Student: The target is large ribosomal subunit protein eL30 from a Candidatus Diapherotrites archaeon.

Target sequence: MDANIEIRRAVDTGKVLFGTRESEYSLKMGEGQILILPQNTPVLNVEMLTHVASLSNIPVYRFNGTALELGSVCGKPFVISSLLVLDQGKSKASELTNAPQAAAPEQVSEHNEDAPAKPKRARKKKAVAEDEEN

Starting minibinder: EIEFEFKPEYVEKVKKILEAAREAFGDSRRSYDDMGENLLMMYGYAEYIPELKDYDAYFEVEDDRVIIRYVRKN

Predicted structure:
Amino acid sequence: MDANIEIRRAVDTGKVLFGTRESEYSLKMGEGQILILPQNTPVLNVEMLTHVASLSNIPVYRFNGTALELGSVCGKPFVISSLLVLDQGKSKASELTNAPQAAAPEQVSEHNEDAPAKPKRARKKKAVAEDEEN
Amino acid sequence: EIEFEFKPEYVEKVKKILEAAREAFGDSRRSYDDMGENLLMMYGYAEYIPELKDYDAYFEVEDDRVIIRYVRKN
């Protein structure tokens, strides 16, 4: 089972929600088949979403990549920090947390992409774009 | 109130991202907050996300500038 293929199929043939707020709202309503979180989602958001999902008995899959990579998998030009699958459609996305051989599509050790250089010093805030880097 | 203004060289890309996000997210208050959080993550400002939970995200989009304006919900 290839997680990227199943995730994309869920987006293309099913129904998903992008984003922390939309995911939280639907999880609290008891909706969702599986929650997908990339590795670089802010820790407090991961803790909150995982907690709400557990109360609704919705499994959480930790996508083995960054939010930017998850956006690419979904065919979107933006990062996706949280993906709630409401209807997997023709995919097997709800099975991503099953069975061990799919649990580690890469080596189990964390992948170390060391920090990309980030723009700093934003008081009154100015964003600096990084194309495709995460 | 907190503002994030994009440099002119990034404005066209950010506009395209916002168009795609509008098609994907919908038109709720939550969807605008999520679009703002996604942009903050993309441009290296994810550390501000926890403190913006009490704020609403508004987008000011003009031909040559884009600003995210966060306004306290109270």
């Amino acid at each position: 089972m290839d997680a990227n293929i199943e995730i994309r199929r869920a987006v293309d043939t099913g129904k998903v929600l992008f984003g922390t707020r939309e995911s939280e709202y639907s999880l609290k309503m008891g909706e969702g088949q599986i929650l997908i979180l990339p590795q670089n989602t802010p820790v407090l958001n991961v803790e909150m979403l995982t907690h709400v999902a557990s109360l609704s008995n919705i499994p959480v899959y930790r996508f083995n990549g960054t939010a930017l990579e998850l956006g690419s998998v979904c065919g979107k030009p933006f990062v996706i920090s949280s993906l709630l699958v409401l209807d997997q459609g023709k995919s097997k996305a709800s099975e991503l947390t099953n069975a061990p051989q799919a649990a580690a599509p890469e080596q189990v050790s964390e992948h170390n992409e060391d920090a990309p250089a980030k723009p700093k010093r934003a008081r009154k805030k100015k964003a600096v774009a990084e194309d495709e880097e995460n | 109130e907190i503002e994030f203004e994009f440099k002119p060289e990034y404005v066209e890309k950010v506009k395209k991202i916002l168009e795609a996000a509008r098609e994907a997210f919908g038109d709720s208050r939550r969807s605008y907050d999520d679009m703002g959080e996604n942009l903050l993550m993309m441009y290296g400002y994810a550390e501000y996300i926890p403190e913006l939970k009490d704020y609403d995200a508004y987008f000011e989009v003009e031909d040559d500038r884009v600003i995210i304006r966060y306004v306290r919900k109270n």

Tutor: Every structure and binding outcome here comes from computation rather than measurement.

Student: The first step makes E3D and R30E in the binder. E3 has no lasting target contact, while R30 lies against target R21, E22 and Y25, forming a salt bridge with E22. Could these substitutions give a tighter hold?

Tutor: No, the predicted hold is far looser, with no reliable placement on the target. Putting a negative charge beside E22 probably turns attraction into repulsion. The start remains the parent sequence.

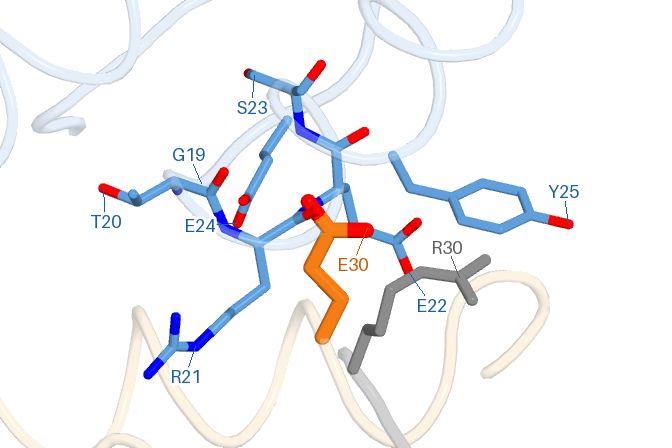
R30E overlaid on the parent's pose near target R21, E22 and Y25, with the old side chain gray, the new one orange and target residues blue. In every panel, a dashed line is a polar contact in that particular model; the description keeps to bonds found in a majority of the models.

Student: Next are E5K, away from the interface, and E37S, at a residue that salt-bridges target R21. Tighter, looser or the same?

Tutor: Much looser in the prediction, and again no credible complex emerges. Serine is short and uncharged, so losing the bridge is the likely cause.

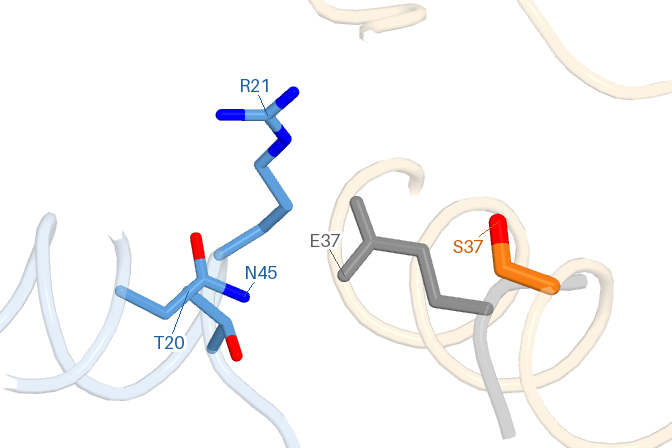
E37S overlaid on the parent's pose beside target T20, R21 and N45.

Student: Y10 makes no contact, and I49 grazes target P42 and N45. What do Y10D and I49Y do to affinity?

Tutor: Nothing meaningful; computed affinity holds steady. The binder shifts and Y49 rests on P42, so a ring seems tolerated there. Neither substitution is kept.

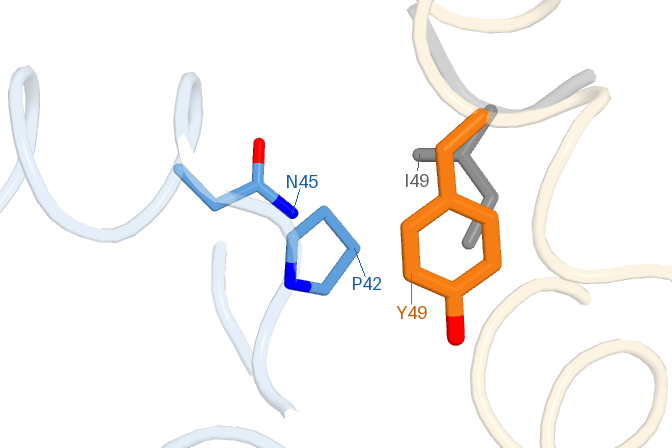
I49Y beside target P42 and N45.

Student: A20 sits against target P77 and F78, Y45 makes no contact, and K53 is near the similarly charged target R21. Could A20E, Y45N and K53Q tighten the hold?

Tutor: No, the modelled hold is far looser, with no dependable arrangement. A charged glutamate against nonpolar proline and phenylalanine is a plausible culprit, though the other substitutions may contribute.

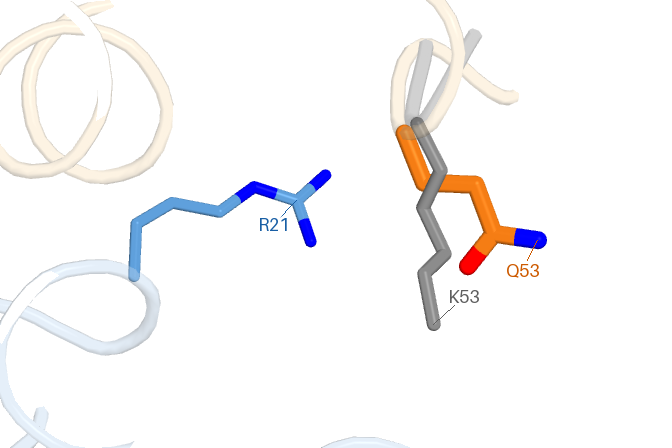
K53Q overlaid on the parent's pose near target R21.

Student: A21 touches target F78, and Y43 brushes target P119. What is the verdict on A21M with Y43F?

Tutor: Tighter, as predicted, and this becomes the parent sequence. The binder repositions, M21 keeps the F78 contact, F43 is free of the target, and binder S31 gains a hydrogen bond to E22. Methionine may cover the aromatic ring better than alanine, but its effect isn't isolated.

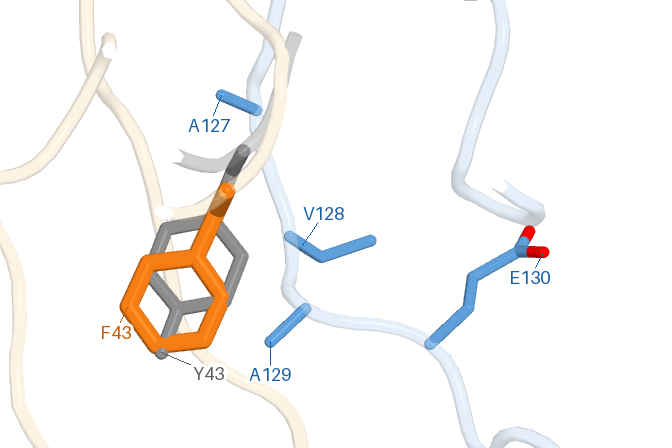
Y43F with target A127, V128, A129 and E130.

Student: With M21 on target F78, and R30 still against target R21, E22 and Y25, how do M21I and R30T affect affinity?

Tutor: They lower predicted affinity sharply. I21 still meets F78, but T30 touches only R21, and binder N38 loses a hydrogen bond to S81 as the complex rearranges. Threonine's lack of reach and charge probably matters, since the E22 bridge is gone.

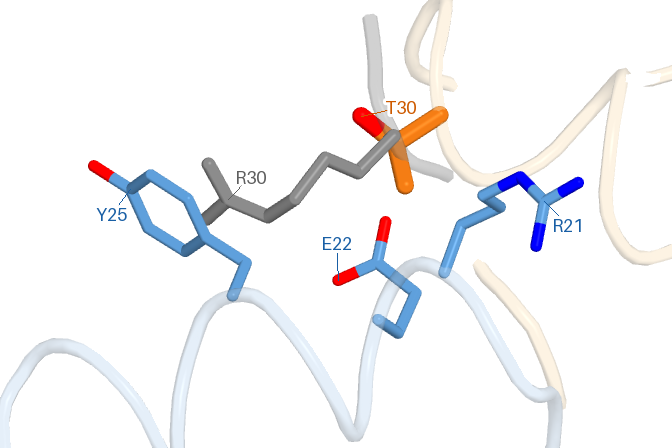
R30T near target R21, E22 and Y25.

Student: D33 skims target R21, and K53 skims R21 and L44. Could D33N and K53Y give a tighter hold?

Tutor: No, the computed hold stays similar, so the parent stands. In a shifted complex, both new residues lean on R21, while Y53 also meets M48 and hydrogen-bonds to E24. Binder E37 gains hydrogen bonds to T20 and N45. Added contacts need not bring a net gain.

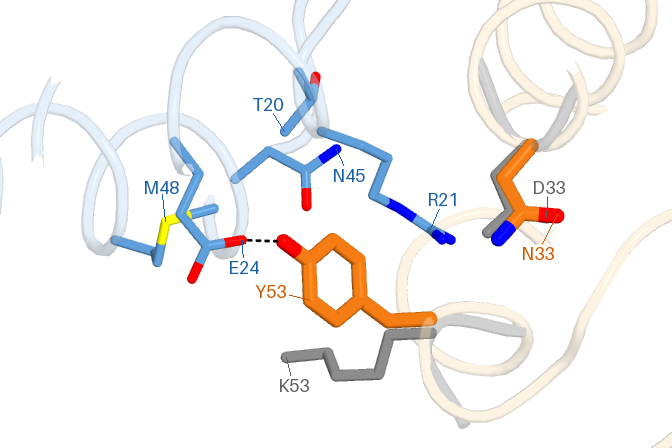
K53Y and D33N near target R21, E24 and M48, with the old binder overlaid on the new pose.

Student: Now K53Y, again replacing the lysine near target R21 and L44, comes with E3I and Y10Q, both off the interface. Tighter, looser or the same?

Tutor: The prediction is tighter, and all three carry forward. Y53 lies against R21 and hydrogen-bonds to it through backbone. With the binder resettled, its D34 salt-bridges R21, and E37 bonds to T20 and N45. Removing a positive charge near R21 may help, but K53Y brought no gain alongside D33N, so its companions seem to matter.

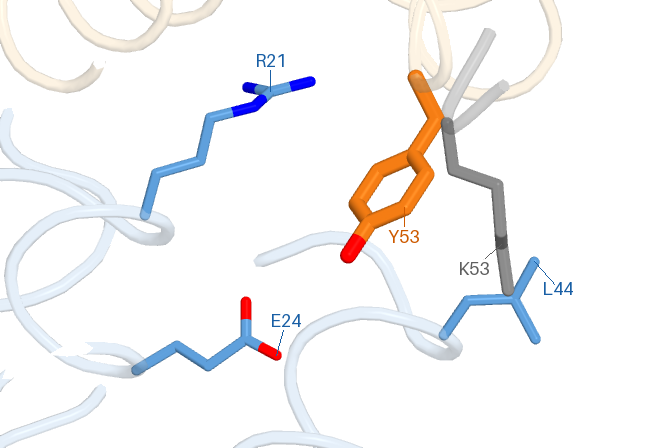
K53Y near target R21, E24 and L44.

Student: I3 makes no contact, S31 hydrogen-bonds to target E22, and M42 covers target F78 and V79. What do I3V, S31I and M42N do?

Tutor: Modelled affinity falls steeply. V3 just reaches K120, I31 touches E22 without the hydrogen bond, and N42 retains only V79. Binder D34 and E37 lose their bridges to R21, and D34 sits near the negative E22. The likely trouble is a nonpolar group facing charge and a polar one facing a greasy patch.

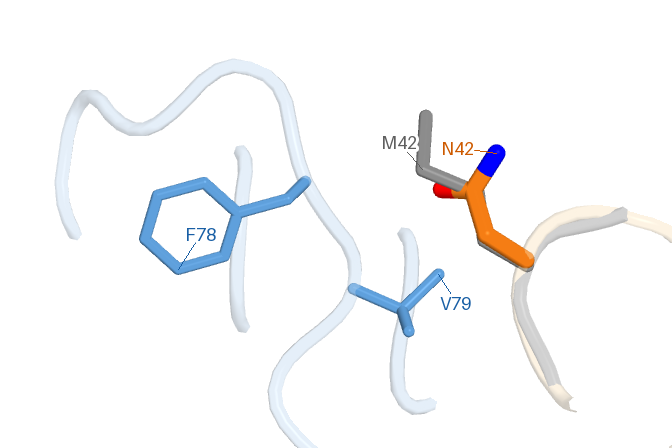
M42N beside target F78 and V79, with the old binder overlaid on the new pose.

Student: Neither G36 nor A46 has a persistent target contact. Could G36A and A46S tighten the hold?

Tutor: Yes, a tighter hold is predicted, making this the parent sequence. Neither new residue touches the target. The binder moves, bringing Y53 against E24 and M48 but losing the S31 bond to E22, the E37 bond to T20 and the M41 contact with N40. Alanine may steady the second helix better than glycine; the contacts don't explain the gain.

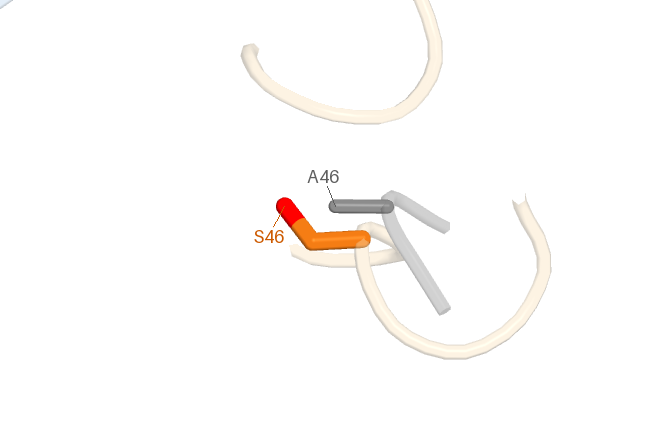
A46S, with no target residue close enough to draw.

Student: D33 now rests on target R21, and E62 is off the interface. Your verdict on D33N with E62D?

Tutor: Looser, by the prediction. N33 stays on R21 and D62 makes no contact. After a shift, binder S31 and E37 regain their bonds and A24 meets K76, but I17 leaves P77. No clear cause stands out.

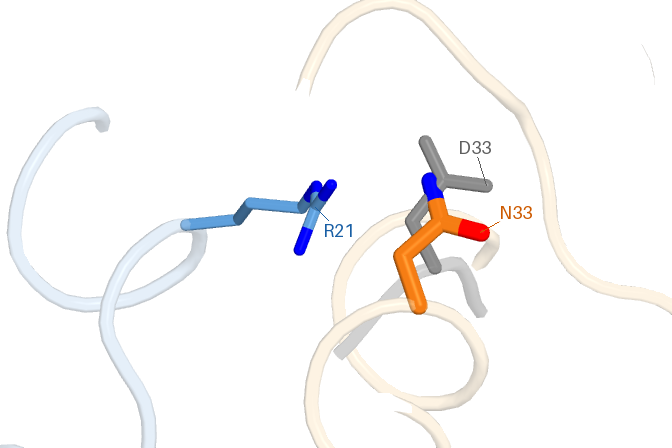
D33N beside target R21.

Student: S28 hydrogen-bonds to target E22, and D33 touches target R21. What does S28E with D33N do to affinity?

Tutor: It lowers computed affinity greatly. N33 keeps R21, but E28 loses contact. The rearrangement swaps several interactions, costing binder E37 its bond to N45 and M41 its contact with P42. A small hydroxyl probably suits E22 better than another negative charge.

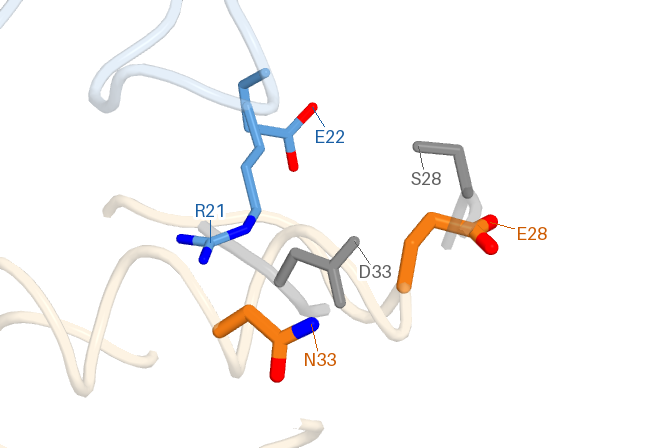
D33N and S28E near target R21 and E22.

Student: Could D33N, at that same contact with target R21, tighten the hold together with K16E and D27K, where neither old residue touches the target?

Tutor: No, the expected hold is looser. N33 still meets R21, and E16 and K27 stay clear. The binder shifts, gaining hydrogen bonds from S31, E37 and N38 while Y53 leaves E24. These contacts don't account for the decline.

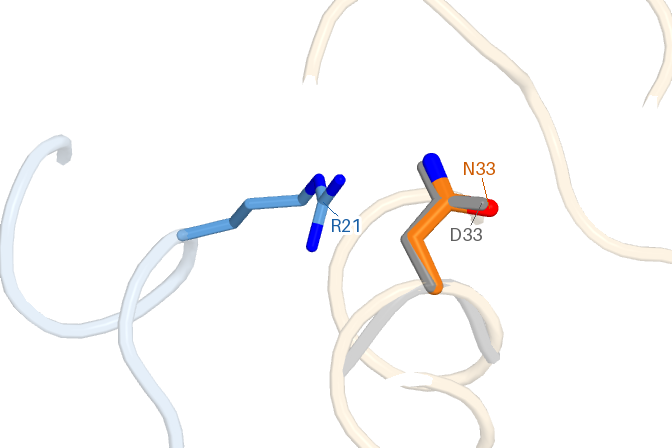
D33N beside target R21, with the old binder overlaid on the new pose.

Student: A20 touches target P77 and F78, D33 touches target R21, and E51 makes no contact. Tighter, looser or the same for A20M, D33N and E51L?

Tutor: Tighter in the model, and all three join the parent sequence. M20 lies on P77 and F78, N33 on R21, and L51 stays clear. As the binder adjusts, its I17 reaches F78, F25 reaches G19 and S31 bonds to E22, while A24 leaves F78 and Y53 lets go of R21 and E24. Methionine plausibly fills the nonpolar patch better, though it can't take sole credit.

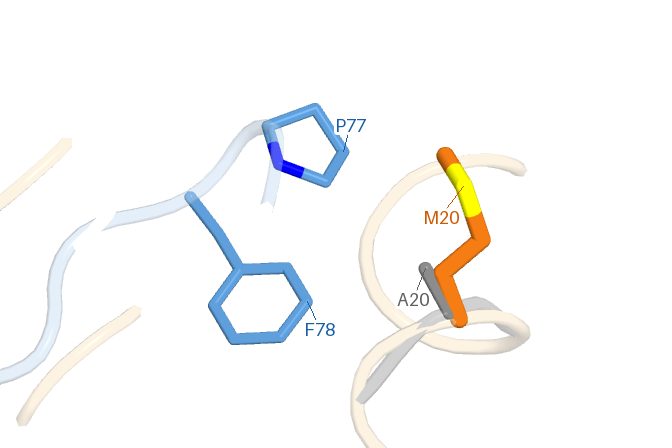
A20M beside target P77 and F78.

Student: R30 bridges target E22. E37 bridges target R21 and hydrogen-bonds to T20, N45 and S81. N38 touches target V79 and bonds to S81. What do R30Y, E37P and N38E do?

Tutor: They cut predicted affinity heavily. E38 keeps the S81 bonds and touches V79 and I80, but Y30 and P37 lose the target, and binder I17 leaves P77 and F78. Losing those salt bridges is the likely cause, and proline may also distort the helix.

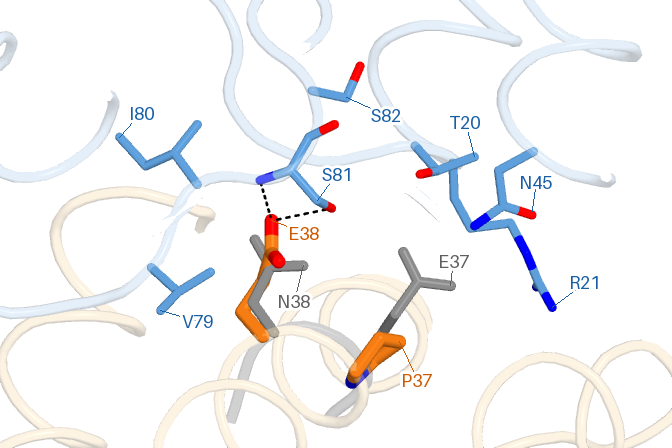
N38E and E37P near target T20, R21, N45, V79 and S81.

Student: D34 hydrogen-bonds to the target backbone at T20, R21 and E22 and bridges R21. R30 pairs with E22, and N38 with S81. Could R30K, D34S and N38L give a tighter hold?

Tutor: No, the prediction is far looser, with no trustworthy binding geometry. Lysine keeps the charge, but serine probably cannot replace aspartate's network, and leucine's side chain cannot hydrogen-bond. The blame can't be divided.

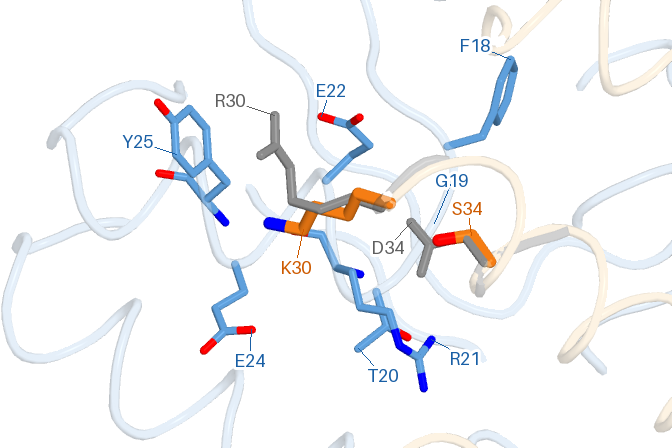
D34S and R30K overlaid on the parent's pose near target T20, R21, E22 and Y25.

Student: M20 covers target P77 and F78, D34 holds the target backbone and R21, and I49 touches target P42. What is the verdict on M20W, D34E and I49S?

Tutor: Much looser, as computed. E34 keeps the backbone bonds but not the salt bridge, W20 retains only P77, and S49 merely brushes P42 and N45. The binder shifts, and its I17 leaves P77 and F78. Tryptophan may be too bulky and glutamate too long.

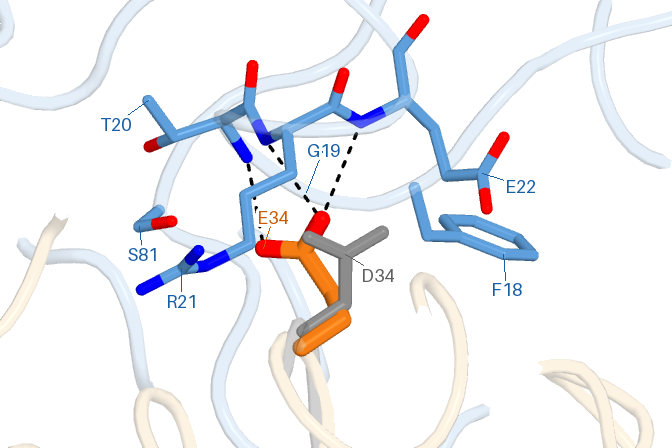
D34E near target G19, T20, R21 and E22, with the old binder overlaid on the new pose.

Student: N38 touches target V79 and bonds to S81, while M42 lies on F78 and V79. What do N38W and M42I do to affinity?

Tutor: They lower modelled affinity drastically, leaving no convincing complex. Tryptophan probably crowds a snug polar site, and branched isoleucine may lack methionine's reach.

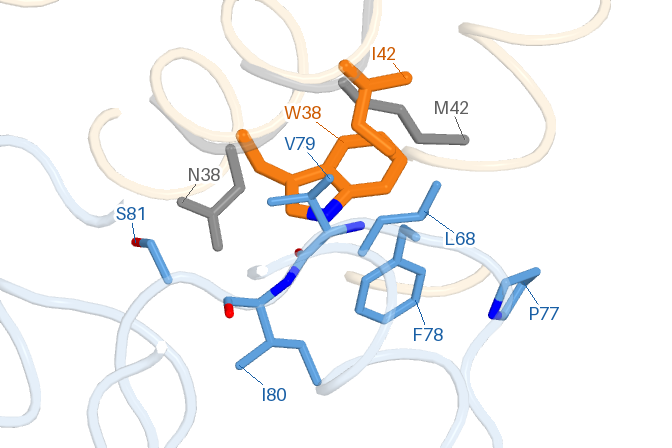
N38W and M42I overlaid on the parent's pose near target F78, V79 and S81.

Student: Which design is best overall?

Tutor: The parent formed by A20M, D33N and E51L, which also carries E3I, Y10Q, A21M, G36A, Y43F, A46S and K53Y. It is predicted to bind far better than the start, with a confidently modelled interface.

Final sequence: EIIFEFKPEQVEKVKKILEMMREAFGDSRRSYNDMAENLLMMFGYSEYIPLLYDYDAYFEVEDDRVIIRYVRKN

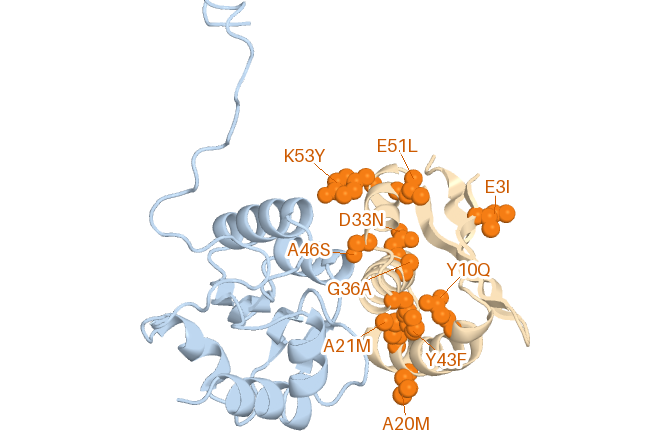
The final complex, with the target pale blue, the binder pale orange and side chains that differ from the start as orange spheres.

Student: What does this target want from a binder?

Tutor: The predictions favor nonpolar cover for target F18, P77, F78 and V79, supplied by binder I17, M20, M21, A24, F25, M41 and M42. Flexible methionines appear to suit this patch, and binder I49 and Y53 extend the contact to target P42 and L44.

They also favor a precise polar network: positive R30 and small hydroxyls at binder 28 and 31 for target E22, a short acidic D34 for the backbone from T20 to E22, acidic E37 for R21, and N38 for S81. Every step altering one of these fared far worse, although always with other substitutions. Binder position 33 shows no clear preference between aspartate and asparagine.

The predictions argue against acids facing E22, charged or polar groups on the P77 to V79 patch, tryptophan at binder 20 or 38, and proline at 37.